# Side-chain swaps in an antibody Fv against muconolactone delta-isomerase

Target, muconolactone delta-isomerase: MEFLVRVDGADVYDLPDDEATALIEKERERGRELMEDGIIQDFWRIPGKPVNIGIWSASDVDALEEALTSLPVWSYADIDVTPLASHPMTE

Starting Fv, with heavy (HC) and light (LC) chains each numbered sequentially: VH: QVQLVQSGAEVKKPGASVKVSCRASGYTFTRHKISWVRQAPGQGLEWMGWIKALHDRRDYSQKLQGRVTMTTDTSTNTVYMELRTLQSDDTAVYYCARLKSGSDSDNEEDKKAVWGQGTTVTVSS VL: DVVMTQSPLSLPVTLGQPASISCRSSQSLLDKFGNQLLNWFQQGPGQSPRRLIYKNKPDHSGVPDRFSGSGSGTDFTLKISRVEAEDVGVYYCMQERQGRYTFGGGTKVEIK

Computed backbone of the complex, before any changes:
């Protein structure tokens, strides 16, 4: 199943600068793992904002939730999920 | 319309506590920080702290750490600020305010600063 | 915490003339995204404050063109190009670095 996922990490910058930097590095490491595992298919930065939009793949909503809560920034993130279905034009 | 409506004025004695309520409407309550800001008579604005219901996060000013507690009730979209061990220099107007955008929404109402009407707390013997 | 120093404390103004209020921070307010984390508020007598400038730019609420913020880093200025009668009140700068807010001491603007 595919999901449109928006991650707003603005509250990470409530942390002291060195702590925010370290957390962001951990976030990038976890993101690379999720990409290698095929969970994150694609993602993009919204220009000038601490916001990412991506296409995530998971077997069900519980698997997606586990992947999302594994993000180091989880406790600072404002996350929106939109489930996606097949479009008639792409068959 | 975004609104913050506060509870009424309070008169307290030194050593007591006060709990002021702030009811939010017109926006996604849980996704925005609500700050409390106070103003003593004839004085400037003093930030007390904020609370955000999403992930149950809060931060207090160093001056008030240990005396202030902020809580939320998401069933009524209400923030509470409790200040303990009141002294005469805690006499002030207390405002709740939404001062920072919660997300990069296209919703114009999410971008606006919103202040409550203020709650006067008088501490006198 | 960041210390905010505002000057002057009192500013008598003449209608139709320009006015400026200075705000200085103990630390740079420039963030990683190029924003200046400095806001300006106006408070009329007996009123709740209202925001005029957010992150050193005109507020999204639509404020009169005569209000502008300038400066960067540690030195900021609120400018009123032509003072009107409704501009009386107390003006506050506020920094928002790391989600911890500090107000300046205020500048009282009065018509002389």
């Amino acid at each position: 199943m595919e999901f449109l996922v928006r991650v707003d990490g603005a509250d990470v910058y409530d942390l002291p600068d060195d702590e925010a930097t370290a957390l962001i590095e951990k976030e990038r490491e976890r993101g690379r793992e999720l990409m290698e595992d095929g969970i994150i298919q694609d993602f993009w930065r919204i220009p000038g904002k601490p916001v990412n939009i991506g296409i995530w793949s998971a077997s069900d909503v519980d698997a997606l939730e586990e992947a999302l809560t594994s993000l180091p920034v989880w406790s600072y993130a404002d996350i929106d999920v939109t489930p996606l279905a097949s479009h008639p034009m792409t068959e | 319309q975004v609104q913050l409506v506060q509870s009424g004025a309070e008169v307290k004695k030194p050593g007591a506590s006060v709990k002021v309520s702030c009811r939010a409407s017109g926006y996604t309550f849980t996704r925005h920080k609500i700050s409390w800001v106070r103003q003593a008579p004839g004085q400037g604005l003093e930030w007390m702290g904020w609370i955000k219901a999403l992930h149950d996060r809060r931060d207090y000013s160093q001056k008030l750490q240990g005396r202030v507690t902020m809580t939320t009730d998401t069933s009524t979209n209400t923030v509470y600020m409790e200040l303990r061990t009141l002294q005469s220099d805690d006499t002030a107007v207390y405002y709740c305010a939404r001062l920072k955008s919660g997300s990069d929404s296209d919703n114009e109402e999410d971008k606006k600063a919103v202040w409550g009407q203020g709650t006067t707390v008088t501490v006198s013997s | 915490d960041v210390v905010m120093t505002q000057s002057p404390l009192s500013l008598p103004v003449t209608l139709g003339q320009p006015a400026s209020i200075s705000c200085r921070s103990s630390q740079s307010l420039l963030d990683k995204f190029g924003n200046q984390l400095l806001n300006w508020f106006q408070q009329g007598p007996g009123q709740s404050p209202r925001r005029l400038i957010y992150k050193n730019k005109p507020d999204h609420s639509g404020v009169p063109d005569r209000f502008s913020g300038s400066g960067s880093g540690t030195d900021f200025t609120l400018k009123i190009s032509r003072v009107e009668a409704e501009d009386v009140g107390v003006y506050y700068c506020m920094q928002e670095r790391q989600g911890r807010y500090t107000f300046g001491g205020g500048t009282k603007v009065e018509i002389k």

Every structure and binding outcome described here was computed rather than measured.

## 1. HC Arg57 to Lys

HC Arg57, in CDR-H2, formed salt bridges with target Asp11 and Asp14 and lay against Tyr76. With Lys in its place, the Fv was predicted to bind far more weakly than the starting design, and it could not be placed reliably on the target. Lys keeps the charge, so the reach or flat guanidinium group of Arg probably mattered.

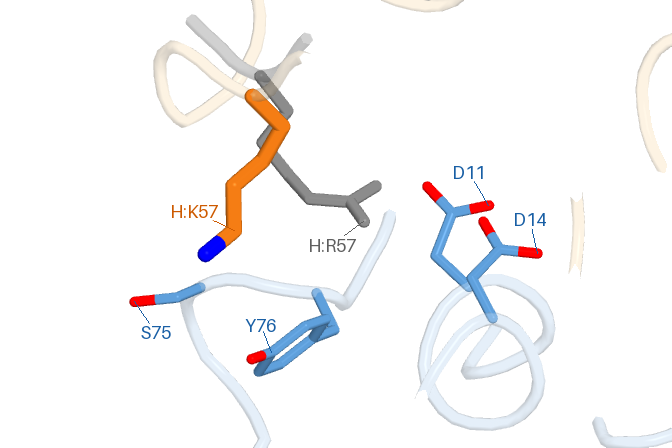
HC Arg57 (gray, old) to Lys (orange, new), with target Asp11, Asp14, Ser75 and Tyr76 in blue. Here and below, any dashes link polar atoms that lie close in one sampled model; some don't hold up in repeat predictions, and the text doesn't count them.

## 2. HC Lys33 to Arg, Ser103 to Thr and Asp104 to Phe

HC Lys33 in CDR-H1 paired with target Asp11 and Asp14. In CDR-H3, HC Ser103 grazed target Arg6, Asp8 and Asp78, while HC Asp104 made a backbone hydrogen bond to Arg6, touched Lys49 and sat near the like-charged Asp8.

The variant ranked higher, and all three swaps were carried forward. HC Arg33 kept the salt bridges. HC Thr103 made a backbone hydrogen bond to target Arg6 and also bonded to Asp8, while HC Phe104 made backbone bonds to Arg6 and Asp8 and rested on Asp78. Removing a carboxylate from an acidic neighborhood plausibly helped, although no swap was tested alone.

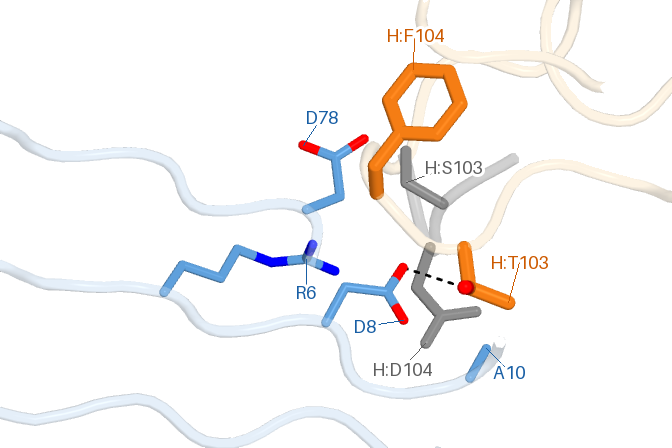
HC Asp104 to Phe and Ser103 to Thr near target Arg6, Asp8, Ala10 and Asp78, with the old binder laid onto the new pose.

## 3. HC Arg33 to Gln, Arg57 to Lys and Thr103 to His

Both HC arginines paired with target Asp11 and Asp14, and HC Thr103 hydrogen-bonded to Arg6 and Asp8. Replacing them together was computed to be strongly unfavorable. No dependable binding geometry emerged. HC Lys57 had been damaging alone and may have been enough to explain this.

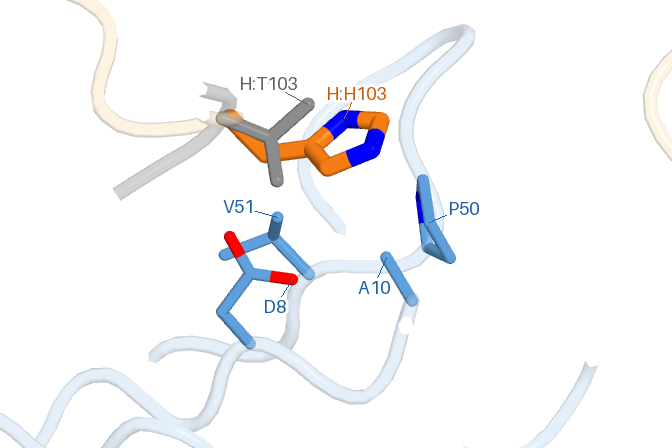
HC Thr103 to His, with target Asp8, Ala10, Pro50 and Val51.

## 4. HC Phe104 to Leu, LC Lys32 to Arg and LC Phe33 to Ser

HC Phe104 engaged target Arg6, Asp8 and Asp78. In CDR-L1, LC Lys32 brushed target Tyr13 and Thr21, and LC Phe33 lay against Tyr13, Lys49 and Pro50.

This combination ranked far lower than the best design so far. LC Arg32 gained a salt bridge to target Asp17, but LC Ser33 made no lasting contact. The backbone bonds from HC position 104 to target Asp8 and from HC Thr103 to Arg6 also disappeared. Losing either aromatic ring could have outweighed the gains.

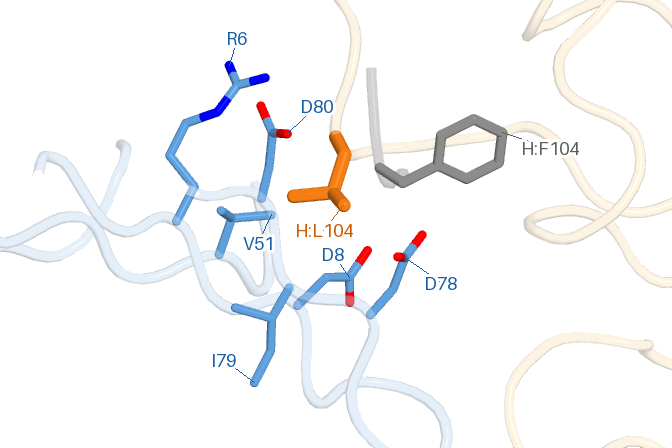
HC Phe104 to Leu, with target Arg6, Asp8, Val51, Asp78, Ile79 and Asp80.

## 5. HC Arg31 to Tyr

From CDR-H1, HC Arg31 formed salt bridges with target Asp78 and Asp80. Swapping it for Tyr was expected to hurt greatly, and the modelled complex became too uncertain to interpret. A neutral ring was presumably a poor substitute for a cation beside this acidic strand.

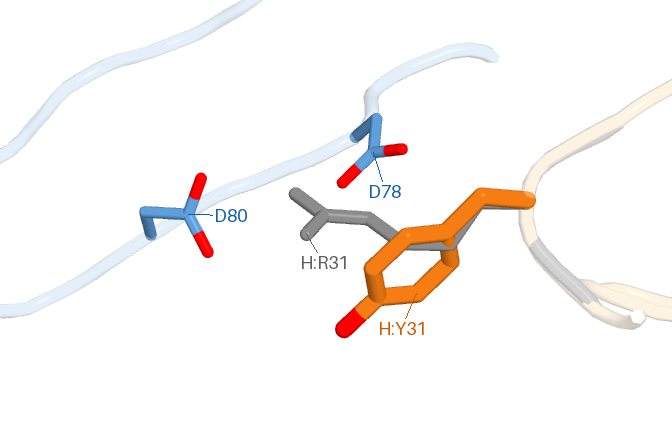
HC Arg31 to Tyr near target Asp78 and Asp80, with the variant laid onto the earlier design's pose.

## 6. HC Phe104 to Ser

HC Phe104 rested on target Asp78 and made backbone hydrogen bonds to Arg6 and Asp8. The Ser variant was predicted to bind more weakly. HC Ser104 only skimmed target Arg6 and Asp8, which suggested that side-chain packing helped hold the loop's backbone in bonding position.

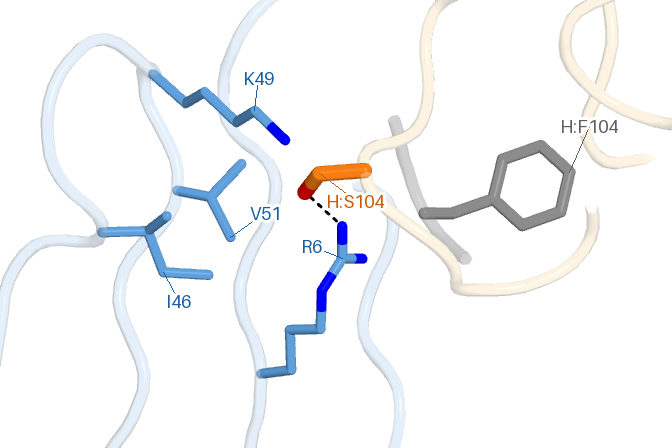
HC Phe104 to Ser near target Arg6, Ile46, Lys49 and Val51, with the old binder laid onto the new pose.

## 7. HC His55 to Lys, Phe104 to Trp and Lys112 to Met

HC His55 in CDR-H2 hydrogen-bonded to the backbone of target Trp74 and Ala77 and touched Trp74 and Ser75. HC Phe104 met target Arg6, Asp8 and Asp78, whereas HC Lys112 in CDR-H3 had no stable partner.

Together the swaps ranked much lower. HC Lys55 reproduced the histidine's contacts, and HC Met112 remained unengaged. HC Trp104 lay against target Lys49 and Val51 without the bond to Arg6, and LC Phe33 lost Lys49. That rearrangement may have been costly, but it could not be traced to one swap.

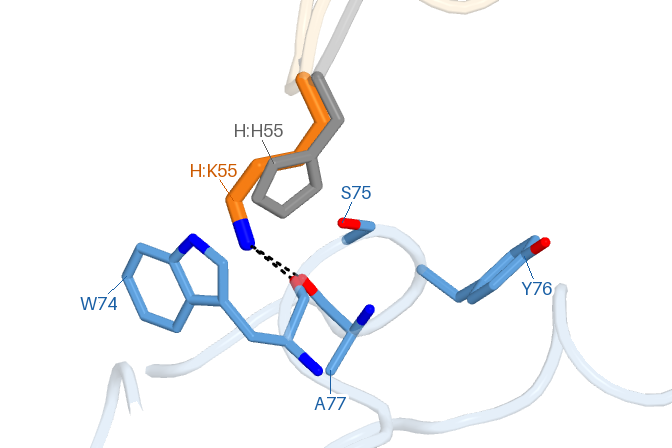
HC His55 to Lys, with target Trp74, Ser75, Tyr76 and Ala77.

## 8. HC Arg57 to Tyr, HC Asp106 to Pro and LC Lys32 to Ile

HC Arg57 bridged target Asp11 and Asp14. The others made only glancing contact, HC Asp106 in CDR-H3 with target Lys49 and LC Lys32 with Tyr13 and Thr21. The set was computed to be highly unfavorable and gave no credible complex. Loss of the arginine was a likely cause, though proline could also have distorted CDR-H3.

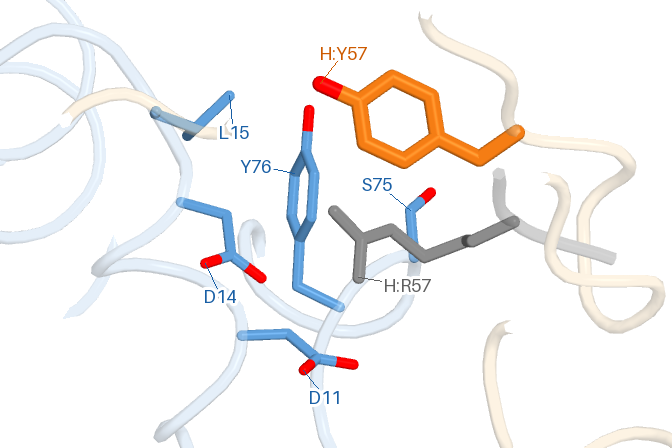
HC Arg57 to Tyr, with target Asp11, Asp14, Leu15, Ser75 and Tyr76.

## 9. HC Thr103 to Leu, Phe104 to Ile and Ser105 to Gly

HC Thr103 and HC Phe104 hydrogen-bonded to target Arg6 and Asp8, and HC Ser105 just reached Arg6. With this stretch replaced, the Fv was predicted to bind much more weakly. HC Leu103 leaned on target Asp8 and Asp78, HC Ile104 made only faint contact and HC Gly105 nothing steady. Aliphatic packing apparently could not make up for the missing hydrogen bonds, and glycine may have loosened the loop.

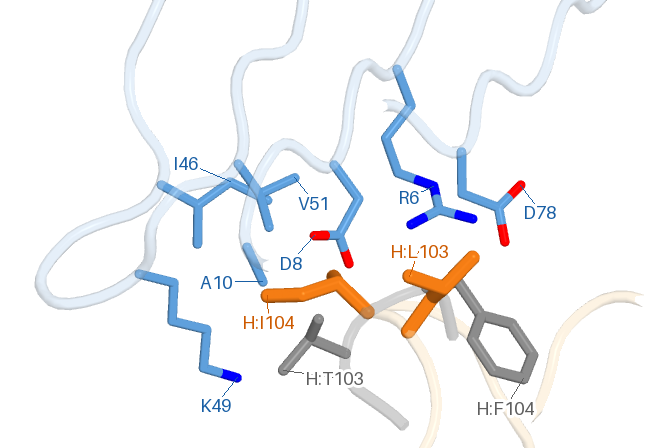
HC Phe104 to Ile and Thr103 to Leu, with target Arg6, Asp8, Ala10, Ile46, Lys49, Val51 and Asp78.

## 10. HC Thr103 to Met

HC Thr103 had a backbone hydrogen bond to target Arg6 and a further bond to Asp8. Met ranked far lower here. It merely lay against target Asp8, and neighboring HC Phe104 lost its backbone bonds as well, although HC Arg31 and HC Lys100 gained contacts. A small polar residue seemed to seat the loop better than a long nonpolar one.

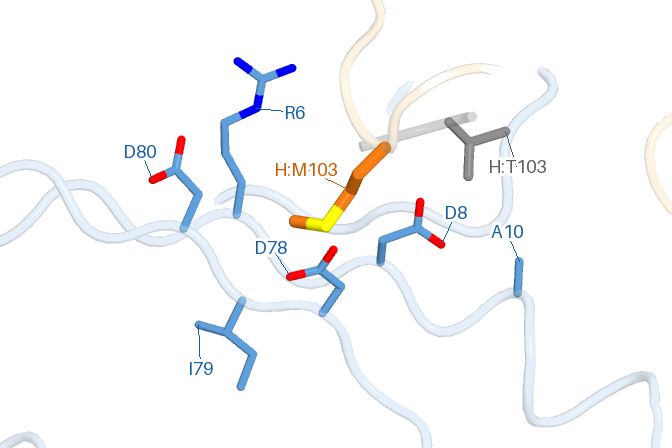
HC Thr103 to Met, with target Arg6, Asp8, Ala10, Asp78, Ile79 and Asp80.

## 11. HC Phe104 to Trp

HC Phe104, backbone-bonded to target Arg6 and Asp8 and resting on Asp78, was exchanged for a larger aromatic. Predicted binding was essentially unchanged, so Phe stayed. HC Trp104 preserved those contacts and added packing against target Asp8. Either ring evidently fitted, implying that Trp alone did not explain variant 7.

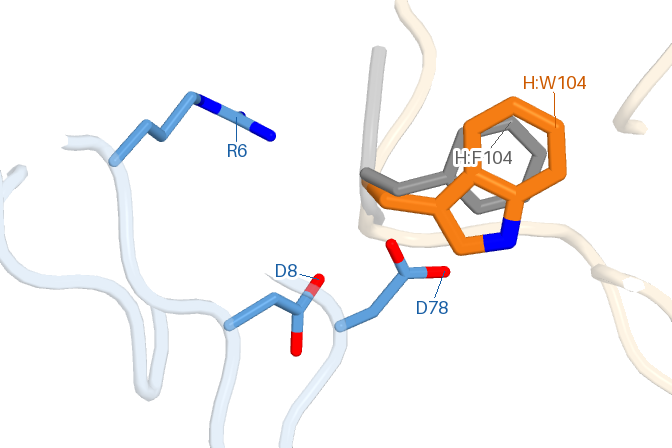
HC Phe104 to Trp, with target Arg6, Asp8 and Asp78.

## 12. HC Arg33 to His, HC Phe104 to Trp and LC Phe33 to Ala

HC Arg33 paired with target Asp11 and Asp14, HC Phe104 met Arg6, Asp8 and Asp78, and LC Phe33 covered Tyr13, Lys49 and Pro50. These swaps were expected to hurt severely, and the Fv found no well-defined position. Since HC Trp104 was neutral alone, the cause probably lay in the other swaps or in the combination. Ala would offer little of the packing surface of LC Phe33.

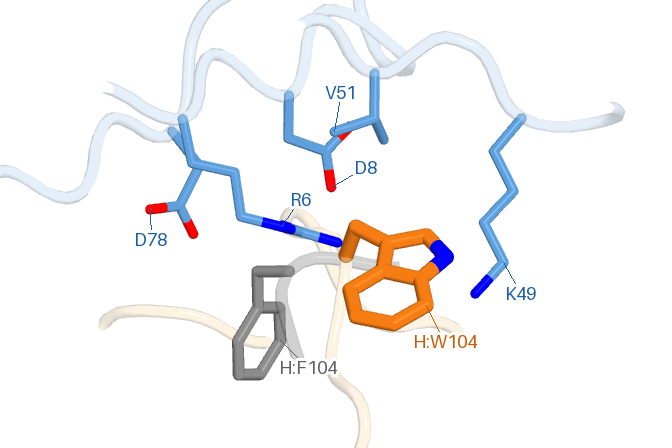
HC Phe104 to Trp near target Arg6, Asp8, Lys49, Val51 and Asp78, with the variant laid onto the earlier design's pose.

## 13. HC Lys52 to Arg

HC Lys52 in CDR-H2 formed a salt bridge with target Asp11. The swap to Arg was computed to be very unfavorable. The bridge survived, but HC Thr103 lost its backbone bond to target Arg6, and HC Phe104 gave up its Asp8 bond and Asp78 contact while settling against Arg6 and Asp80. The bulkier cation may have shifted the fit enough to disturb CDR-H3.

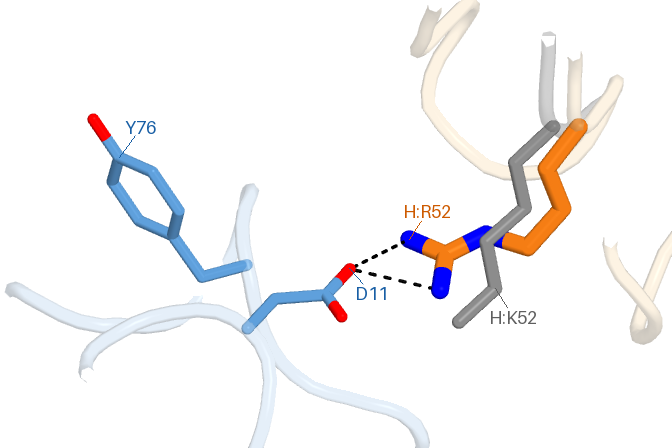
HC Lys52 to Arg, with target Asp11 and Tyr76.

## 14. HC Arg31 to Ile

HC Arg31 was the charged partner of target Asp78 and Asp80. The Ile variant ranked far lower, with no trustworthy arrangement of the complex. As with Tyr, the likely problem was removing a positive charge that faced carboxylates.

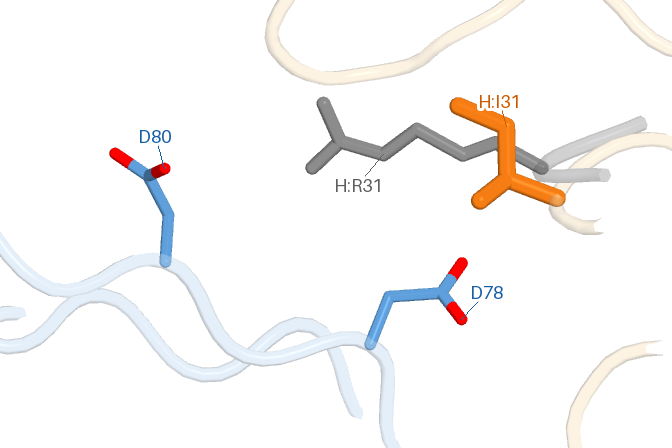
HC Arg31 to Ile, with target Asp78 and Asp80.

## 15. LC Gln98 to Arg

In CDR-L3, LC Gln98 touched target Asp14 and hydrogen-bonded to the backbone of Leu15. Arg was expected to hurt. It lay along target Asp14 and Pro16 and paired with Asp17, but the Leu15 bond vanished, as did the bond from HC Phe104 to Asp8. The new salt bridge perhaps did not repay those losses.

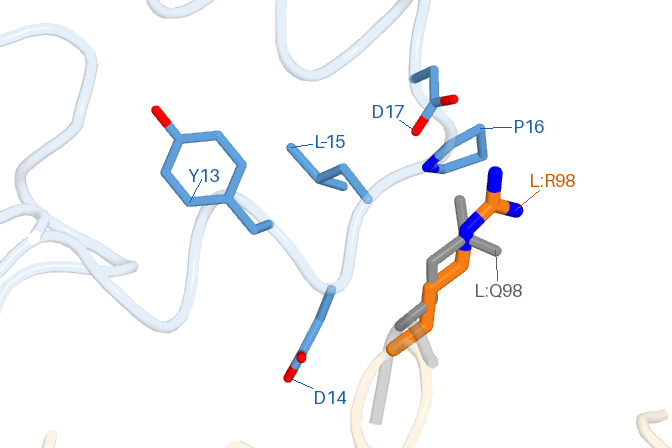
LC Gln98 to Arg, with target Tyr13, Asp14, Leu15, Pro16 and Asp17.

## 16. HC Leu54 to Val

HC Leu54 in CDR-H2 sat against target Asp78. Shortening it to Val gave an Fv predicted to bind far more weakly. HC Val54 scarcely reached target Ala77 and Asp78, and LC Phe33 lost its contact with Lys49. Val was probably too short to fill the space, though these small changes did not fully explain so large a drop.

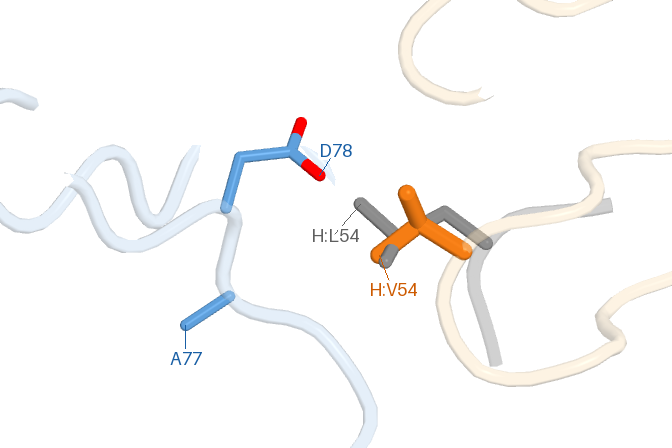
HC Leu54 to Val, with target Ala77 and Asp78.

## 17. HC Arg33 to His

HC Arg33 formed salt bridges with target Asp11 and Asp14. On its own, the swap to His ranked higher, and the variant became the best design so far.

HC His33 hydrogen-bonded to target Asp14. New packing appeared nearby: HC Trp50 on target Asp14, HC Lys52 on Asp11 and HC His55 on Tyr76. Meanwhile HC Arg31 lost its bridge to target Asp80, and HC Thr103 its bonds to Arg6 and Asp8. The compact polar ring may have let CDR-H2 settle closer. This also made LC Ala33 the stronger suspect in variant 12.

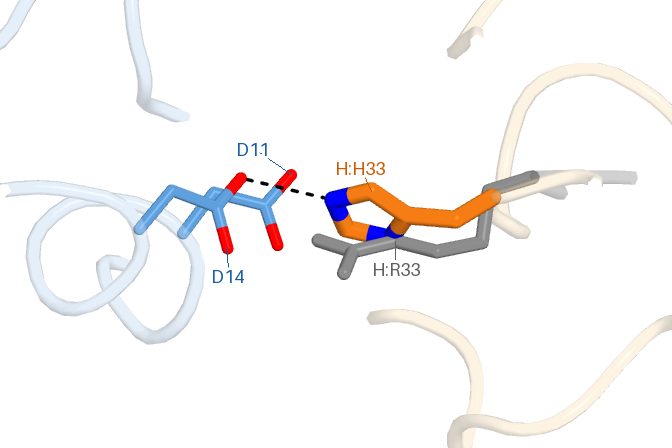
HC Arg33 to His, with target Asp11 and Asp14.

## 18. HC His33 to Phe

HC His33 offered a hydrogen bond to target Asp14. Phe was computed to be strongly unfavorable by comparison, leaving the binding mode unresolved. Its ring cannot donate that bond and presumably put a nonpolar surface against the target's carboxylates.

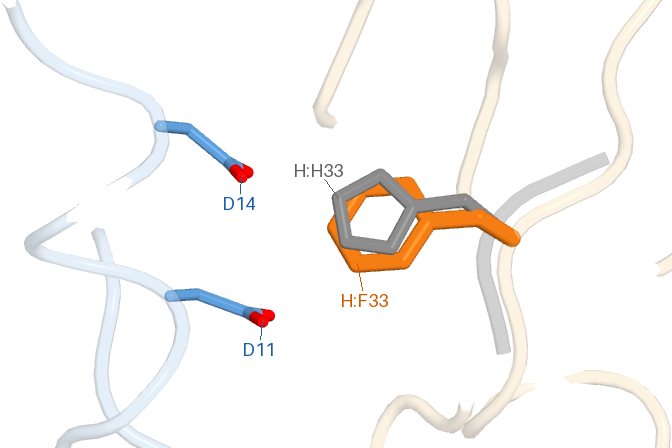
HC His33 to Phe near target Asp11 and Asp14, with the variant laid onto the earlier design's pose.

## The final design and what the predictions favored

Variant 17 was the best overall, differing from the start by HC Lys33 to His, Ser103 to Thr and Asp104 to Phe. It was predicted to bind more tightly than the starting Fv, with moderate confidence in the modelled interface.

Final sequence: VH: QVQLVQSGAEVKKPGASVKVSCRASGYTFTRHHISWVRQAPGQGLEWMGWIKALHDRRDYSQKLQGRVTMTTDTSTNTVYMELRTLQSDDTAVYYCARLKSGTFSDNEEDKKAVWGQGTTVTVSS VL: DVVMTQSPLSLPVTLGQPASISCRSSQSLLDKFGNQLLNWFQQGPGQSPRRLIYKNKPDHSGVPDRFSGSGSGTDFTLKISRVEAEDVGVYYCMQERQGRYTFGGGTKVEIK

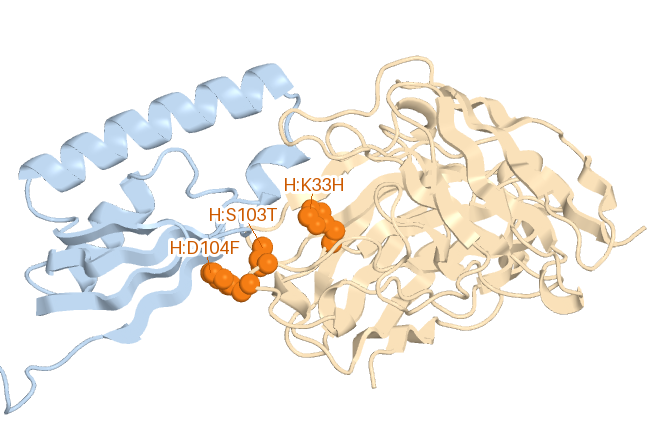
The whole final complex, with the target pale blue, the binder pale orange and side chains that differ from the start as orange spheres.

The predictions favored particular cations against this acidic surface: HC Arg31 at target Asp78, HC Lys52 at Asp11 and HC Arg57 at Asp14 and Tyr76. HC Lys100 and LC Arg97 also paired with target Asp14 and Asp17, respectively, but were never varied. At HC position 33, a compact hydrogen-bonding His was preferred to Arg.

Along the target strands bearing Arg6, Asp8 and Asp78, the models favored a small polar Thr at HC position 103 and an aromatic Phe or Trp at HC position 104, with backbone hydrogen bonding to the target. HC Leu54 supplied the reach to touch target Asp78. HC His55 at target Trp74 to Ala77 and LC Phe33 at Tyr13 also looked worth keeping, although they were changed only alongside other swaps.

The predictions argued against uncharged replacements for HC Arg31, a nonpolar ring at HC position 33, long nonpolar residues at HC position 103, Ser at HC position 104 and Arg at LC position 98. Even conservative swaps, between Lys and Arg or from Leu to Val, carried large predicted costs in CDR-H2, where shape appeared to matter alongside charge.